Nanobody variants against the bacterial ribosomal protein bS18

The starting design was a 126-residue nanobody that lay against the bacterial small ribosomal subunit protein bS18, mainly through its CDR2 loop. Every structure and binding effect described here is a computational prediction, with nothing measured.

Target sequence: MTKSCYFCQQKISEIDYQNTELLRQFISGQAKIISPKRTGTCAKHQRKIANAIKRARVMGLLPFTTR

Starting nanobody: QVQLQESGGGLVQAGGSLRLSCAASGNIDSDYVMGWYRQAPGKERELVASIDRIIFPDYADSVKGRFTISRDNAKNTVYLQMNSLKPEDTAVYYCAAKYLSDDDDTADLSKNPDYWGQGTQVTVSS

The two are predicted to dock like this:
């Protein structure tokens, strides 16, 4: 079984840090960014999703990690 | 404790469709990967489909394009829509769940799940 990148499949080039419903799919219950091994996210989009999550945390839209 | 209850199995002719449901009870949340295994007589149990969160489904090659896994977290239920069924899809189908921690870089549903359902029979006649 082989996962493919959600963003590549959806042909999404930019990730909106305000879309917290989507961003929450990429964080764990401990508020950590989920590994790309687990989600299938490619290296390019992993960098973009990580940056969007970090921005959303700074803006108070998402929690920081609890560890 | 998590308990899993499958439903929706039955007898169907080749080319037909079935929808399996798995209702979860107990302390289950978005950190559980859920999915479906099947076991045909005389064969090893095999992973058919898994879903992590809502947007990360994965499928065995033998069912890609025919089966669709989905998950409703509000109802604690995972579904398997099985279309274009073939006699070789005949098996007992099991719901399974596995907790994936942040530190578990090798964990996925293809390894030893934490919880199993009782199984539901799917029989596809030619």
């Amino acid at each position: 079984m082989t996962k493919s990148c959600y963003f590549c499949q959806q042909k999404i080039s930019e990730i909106d840090y305000q879309n917290t419903e989507l961003l929450r799919q990429f964080i764990s219950g401990q508020a950590k960014i989920i590994s790309p091994k687990r989600t299938g996210t490619c290296a390019k989009h992993q960098r973009k999703i990580a940056n969007a999550i970090k921005r959303a945390r700074v803006m108070g839209l998402l929690p920081f990690t609890t560890r | 404790q998590v308990q899993l209850q499958e439903s929706g199995g039955g007898l169907v002719q080749a080319g037909g469709s079935l929808r399996l449901s798995c209702a979860a009870s107990g302390n289950i949340d978005s950190d559980y990967v859920m999915g479906w295994y099947r076991q045909a007589p005389g064969k090893e149990r095999e992973l058919v489909a898994s879903i992590d969160r809502i947007i990360f489904p994965d499928y065995a090659d033998s069912v890609k394009g025919r089966f669709t896994i989905s998950r409703d977290n509000a109802k604690n239920t995972v579904y398997l829509q099985m279309n274009s069924l073939k006699p070789e899809d005949t098996a007992v189908y099991y719901c399974a769940a596995k907790y994936l921690s942040d530190d578990d870089d090798t964990a996925d549903l293809s390894k030893n799940p934490d919880y199993w359902g009782q199984g539901t029979q799917v029989t596809v006649s030619s």

Numbering runs sequentially along each chain, without an antibody scheme. CDR2 stretched from the target's N-terminus across its helical Gln25 and Phe26 to Arg38, while CDR3 reached the target's Ser28, Gln30, Lys32 and Arg38. Each variant was made from, and compared with, the best design so far, called the parent. Edited residues are always the binder's.

The first variant had asparagine in place of Asp52, which formed a salt bridge with target Arg38, and alanine in place of Arg53, which lay against target Gln25 and hydrogen-bonded to the Ile27 backbone. The short version: likely far worse binding. No reliable pose emerged. Both side chains had lost their charged groups, so neither edit could be blamed alone.

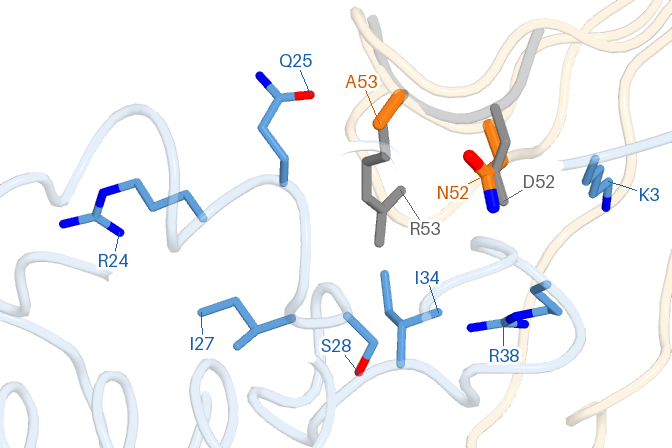
Asparagine at 52 and alanine at 53 near target Gln25, Ile27 and Arg38, with old side chains gray, new ones orange and target residues blue. The close-ups each come from a single predicted structure, whose polar contacts are dashed; the text counts only contacts that most of the models share.

Next came phenylalanine in place of Ile54, whose backbone bonded to target Gln25, and glutamine in place of Asp58, which touched target Met1, Thr2 and Lys3. Judged against the parent, the pair greatly diminished predicted binding. The model could not place this binder with confidence, leaving the cause unclear.

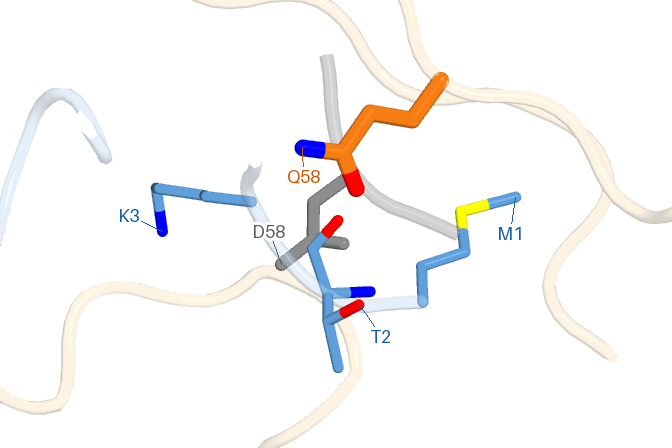
Glutamine in place of Asp58, with target Met1, Thr2 and Lys3.

Serine in place of Arg53, with its bond to the target backbone, was paired with arginine in place of Asp102, which bonded to target Ser28 and touched Gln30 and Lys32. This binder was predicted to bind more weakly than the parent, and its pose was uncertain. Serine may have been too short, or the new arginine repelled by the basic target.

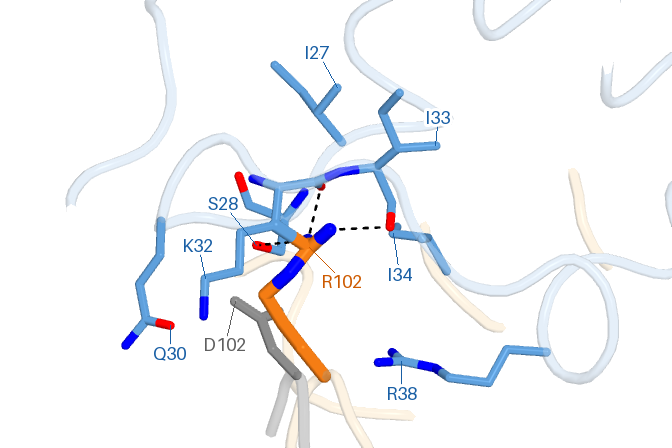
Arginine in place of Asp102, with target Ser28, Gln30 and Lys32.

Tyrosine in place of Arg53 was tried alone, changing the residue that met target Gln25 and Ile27. The predicted call was binding much weakened relative to the parent, again without a dependable pose. Small and aromatic replacements had now both fared poorly, suggesting that the site needs arginine's long, flexible reach to backbone carbonyls.

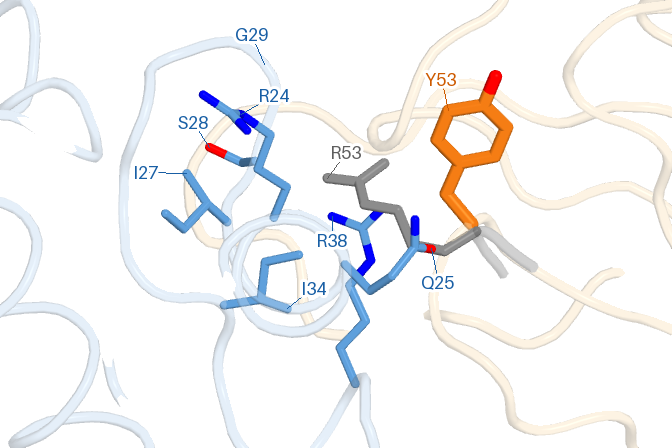
Tyrosine in place of Arg53, with target Arg24, Gln25 and Ile27.

Another single edit put phenylalanine in place of Asp52, the salt-bridge partner of target Arg38. The expected effect on affinity was beneficial, and this variant became the parent. The ring rested on target Ile34 and Arg38. Binder Arg53 gained bonds to the target's Arg24 and Gln25 backbone, and the binder's Ser101 backbone bonded to Arg38, although binder Asp31 lost its bond to target Gly29. Covering a partly hydrophobic patch was probably worth more than the charge pair.

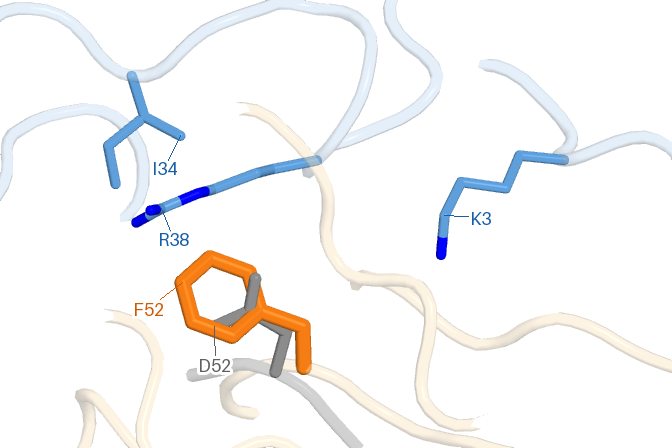
Phenylalanine in place of Asp52, with target Ile34 and Arg38.

Asparagine in place of Asp58, now salt-bridged to target Lys3, came with proline in place of Thr106, which grazed target Lys37 and Arg38. For predicted binding, the pair was harmful. Asparagine bonded to the Lys3 backbone and proline packed against Lys37 and Arg38. Despite other new contacts, the Lys3 salt bridge disappeared, as did the bonds from binder Arg53 to target Arg24 and binder Asp104 to target Arg38, which may explain the decline.

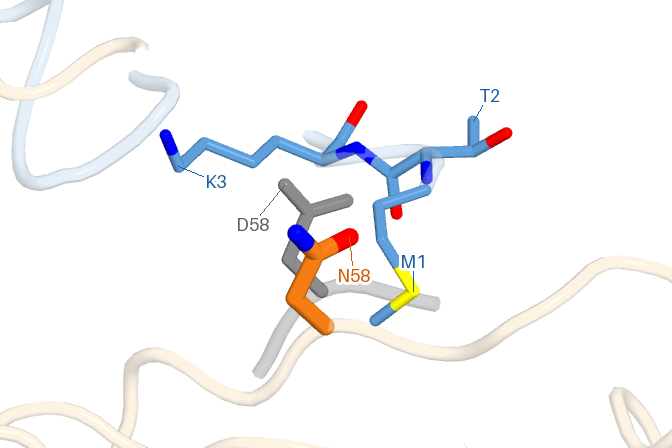
Asparagine in place of Asp58, with target Met1, Thr2 and Lys3.

Leucine went in place of both Ile55, which sat on target Tyr6, Gln25 and Phe26, and Phe56, which sat on Gln25, Phe26 and Thr39. In short, binding was likely far worse. No trustworthy pose was found. Both positions stayed hydrophobic, so this patch probably demands a particular shape.

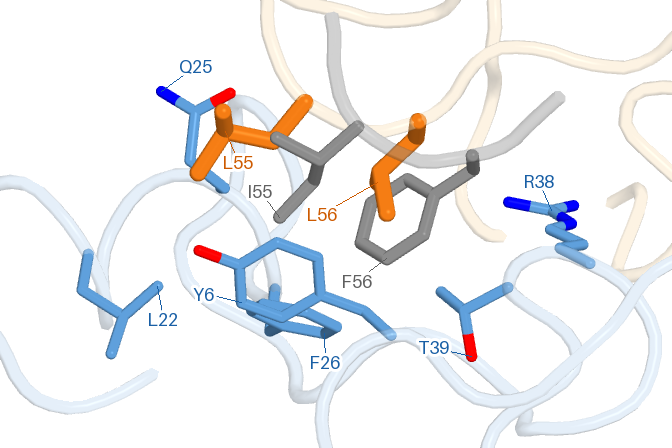
Leucines in place of Ile55 and Phe56, with target Tyr6, Gln25, Phe26 and Thr39.

Phenylalanine in place of Asp58 changed the residue that touched target Met1 and paired with Lys3. Against the parent, it conferred diminished binding in the prediction. The ring still touched both, and neighbouring binder residues gained contacts with target Thr2, but these apparently did not make up for exchanging the salt bridge for a bulky ring.

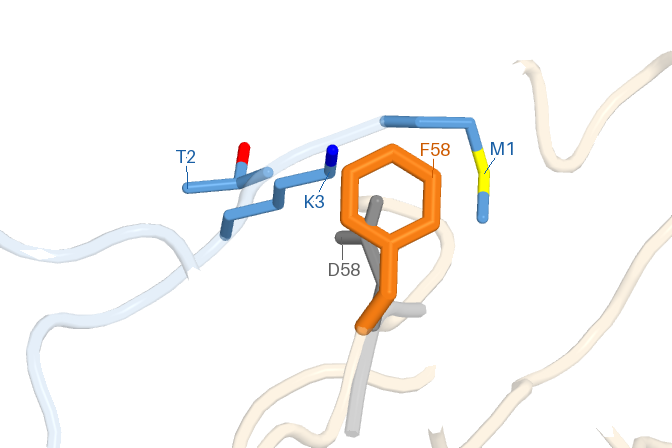
Phenylalanine in place of Asp58, with target Met1, Thr2 and Lys3.

Leucine in place of Asp58, the partner of target Lys3, was combined with valine in place of Leu100, which leaned on target Arg38. This binder was expected to bind about as strongly as the parent, which was retained. Leucine touched target Thr2 and Lys3, valine still met Arg38, and CDR3 added contacts with Lys37 and Arg38. The salt bridge thus seemed dispensable, perhaps when other contacts compensated.

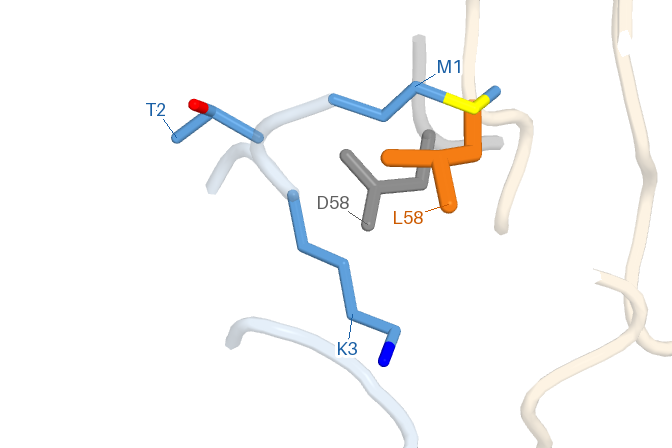
Leucine in place of Asp58, with target Met1, Thr2 and Lys3.

The next edit was leucine in place of Asp104, whose backbone bonded to target Arg38. Predicted binding was essentially unchanged, and the edit was not kept. The bond survived, as might be expected of one that does not use the side chain.

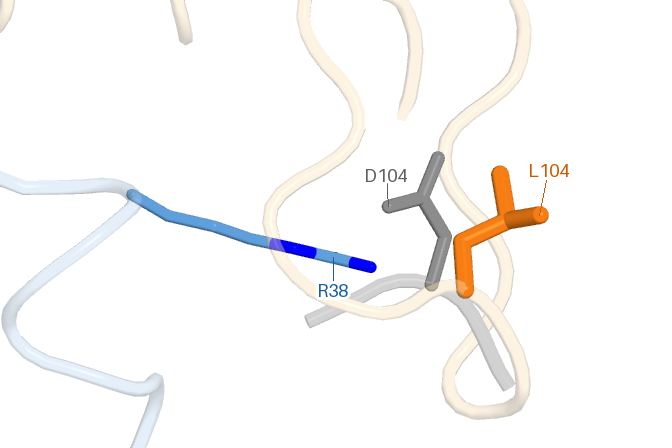
Leucine in place of Asp104, with target Arg38.

Aspartate in place of Phe52, which covered target Ile34 and Arg38, came with glutamine in place of Ala107, which brushed target Lys3, Lys37 and Arg38. The computed effect on affinity was strongly detrimental. The Arg38 salt bridge returned, but the Ile34 contact and CDR3's backbone bonds to Arg38 were lost, while glutamine only skimmed Lys3. Removing the ring was the likelier cause.

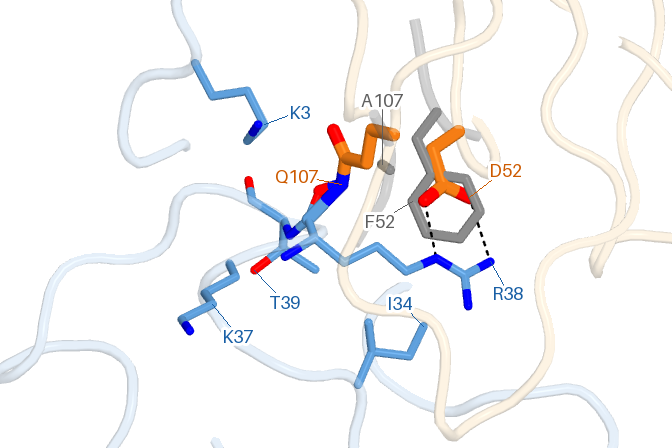
Aspartate at 52 and glutamine at 107, with target Lys3, Ile34, Lys37 and Arg38.

Proline was put in place of both Ile55, on target Tyr6, Gln25 and Phe26, and Ala107, at the fringe of the interface. For modelled binding, this was very harmful, and no convincing pose remained. Proline restricts the backbone and lacks isoleucine's reach, so it may have spoiled the CDR2 fit, though either edit could have contributed.

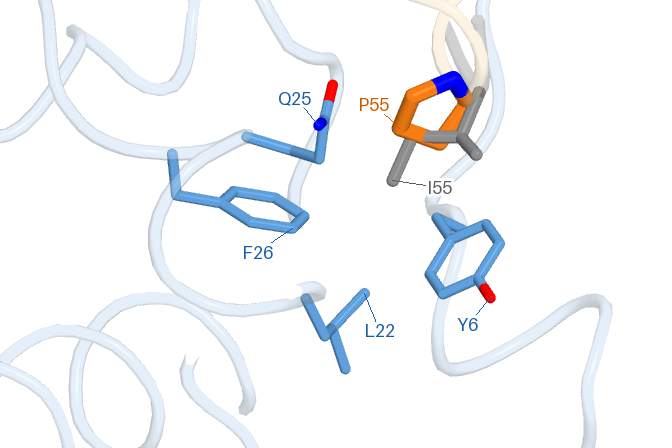
Proline in place of Ile55, with target Tyr6, Gln25 and Phe26.

Asparagine in place of Asp58, the partner of target Lys3, returned alongside aspartate in place of Tyr59, which hardly touched target Met1. The upshot was likely worse binding. Asparagine bonded to the target's Thr2 and Lys3 backbone, and the new aspartate's backbone bonded to Thr2. These gains do not explain the drop, which may reflect the lost charge pair or the missing tyrosine.

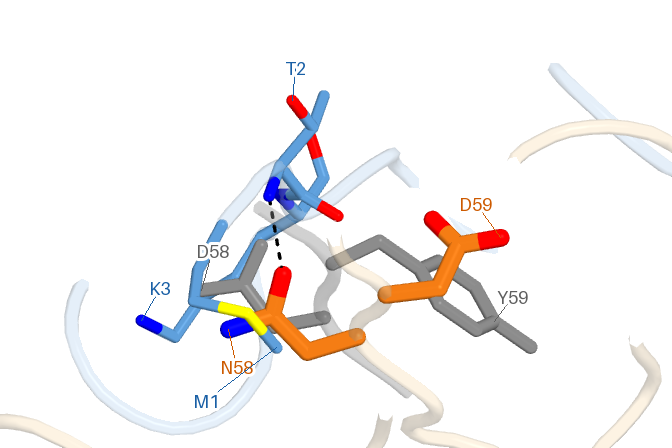
Asparagine at 58 and aspartate at 59, with target Met1, Thr2 and Lys3.

Isoleucine in place of Phe56, which rested on target Gln25, Phe26 and Thr39, accompanied histidine in place of Asp105, which grazed target Ser35, Lys37 and Arg38. Compared with the parent, predicted binding was sharply diminished, with no settled pose. Loss of the well-packed ring was the more plausible cause, although histidine was not tested separately.

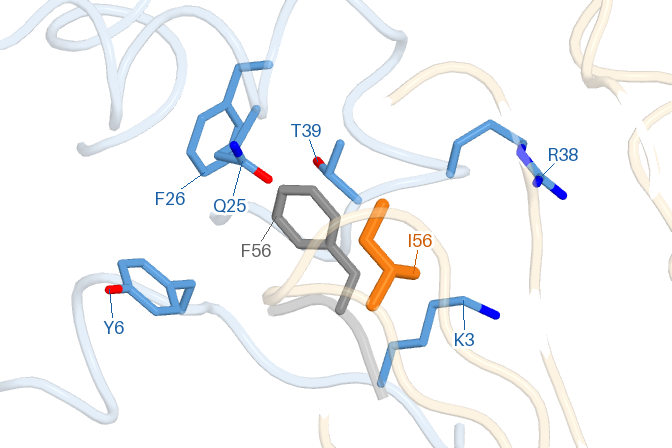
Isoleucine in place of Phe56, with target Gln25, Phe26 and Thr39.

Leucine in place of Ile54, by now only skimming target Gln25, was paired with glutamate in place of Asp58, which touched target Met1 and Lys3. This binder was predicted to bind more strongly, and it became the parent. The leucine's backbone bonded to Gln25. Glutamate kept the Lys3 salt bridge and also touched target Thr2, to which binder Tyr59 and Asp61 now bonded. Those bonds had appeared in weaker variants too, so the benefit may have come from gaining them while keeping the charge, or from the leucine.

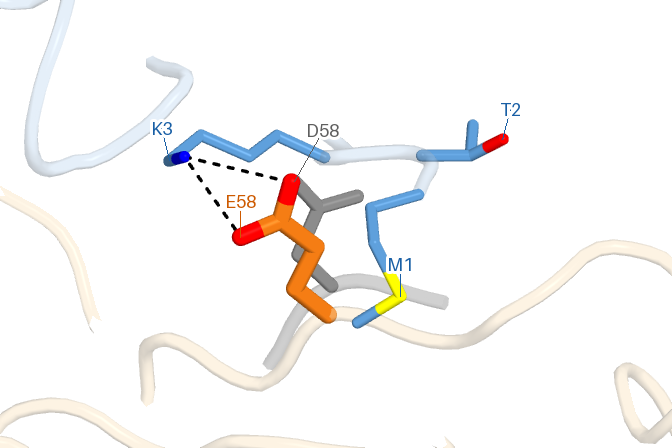
Glutamate in place of Asp58, with target Met1, Thr2 and Lys3.

Aspartate in place of Phe52, on target Ile34 and Arg38, was tried with alanine in place of Pro57, which brushed target Thr2 and Lys3. The call was much weaker predicted binding. Aspartate regained its salt bridge, alanine made no lasting contact, and binder Arg53 lost its bonds to the target's Arg24 and Gln25 backbone. This again suggested that the ring helps to seat the neighbouring arginine.

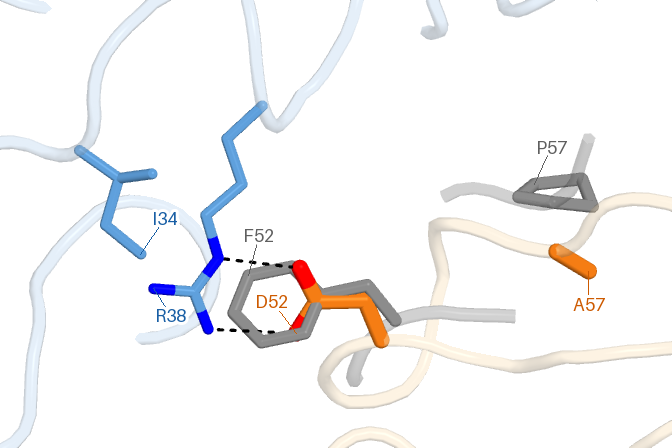
Aspartate at 52 and alanine at 57, with target Ile34 and Arg38.

Tyrosine in place of Phe56 added a hydroxyl to the ring lying on target Gln25, Phe26 and Thr39. The expected effect on affinity was severely detrimental, and the pose became unreliable. The site probably has no room or bonding partner for the hydroxyl, consistent with the close fit suggested by the leucine and isoleucine variants.

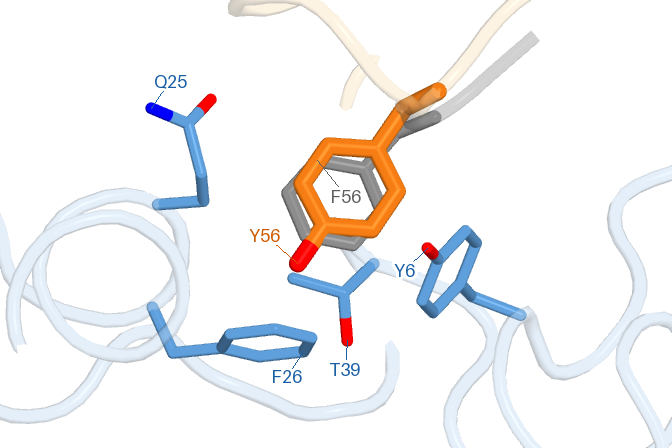
Tyrosine in place of Phe56, with target Tyr6, Gln25, Phe26 and Thr39.

Aspartate went in place of both Ser101, whose backbone bonded to target Arg38, and Asn112, which had no lasting target contact. For predicted binding, the pair was beneficial, and both edits were kept. The backbone bond persisted, Asp112 stayed clear of the target, and binder Asp102 let go of target Gln30. These contacts do not explain the gain, though longer-range attraction to the basic target might.

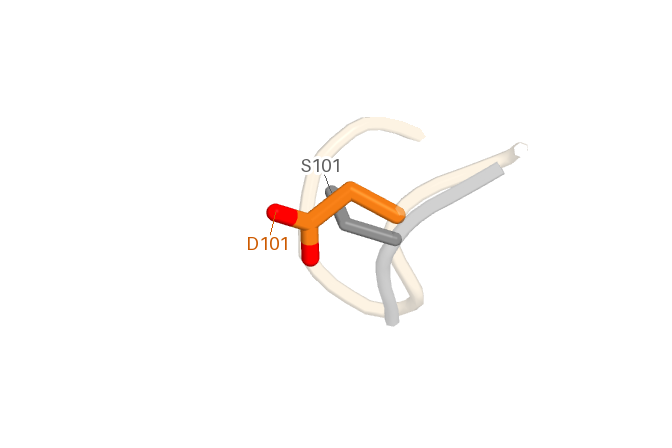
Aspartate in place of Ser101, with no target residue near enough to be drawn.

That variant was the best overall, carrying Phe52, Leu54, Glu58, Asp101 and Asp112. It had a confidently modelled interface and was predicted to bind far better than the starting design.

Final nanobody: QVQLQESGGGLVQAGGSLRLSCAASGNIDSDYVMGWYRQAPGKERELVASIFRLIFPEYADSVKGRFTISRDNAKNTVYLQMNSLKPEDTAVYYCAAKYLDDDDDTADLSKDPDYWGQGTQVTVSS

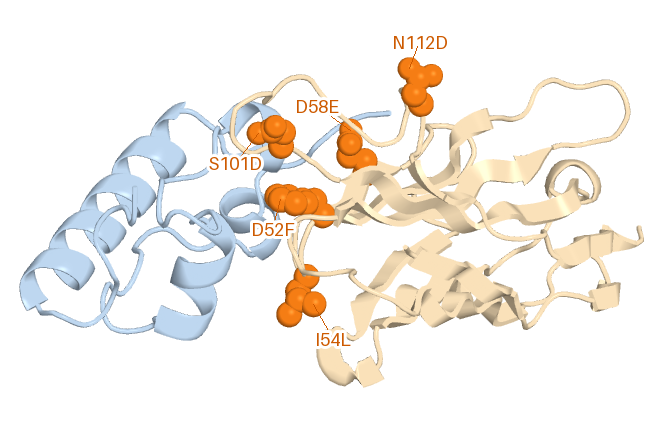
The final complex, with the target pale blue, the binder pale orange and side chains that differ from the start as orange spheres.

Against this target, the predictions favor a closely fitted CDR2. Its core is phenylalanine at 52 over target Ile34 and Arg38, arginine at 53 bonding to the target backbone at Arg24, Gln25 and Ile27, and isoleucine at 55 with phenylalanine at 56 around target Gln25 and Phe26. Glutamate at 58, facing target Lys3, was favored together with leucine at 54. An acidic CDR3 appears to suit the target's basic surface, although its bonds to Arg38 use the backbone and position 104 tolerated leucine. The predictions argue against returning 52 to aspartate for the sake of a salt bridge, putting phenylalanine or asparagine at 58, and replacing Arg53, Ile55 or Phe56, where even an added hydroxyl on Phe56 was costly.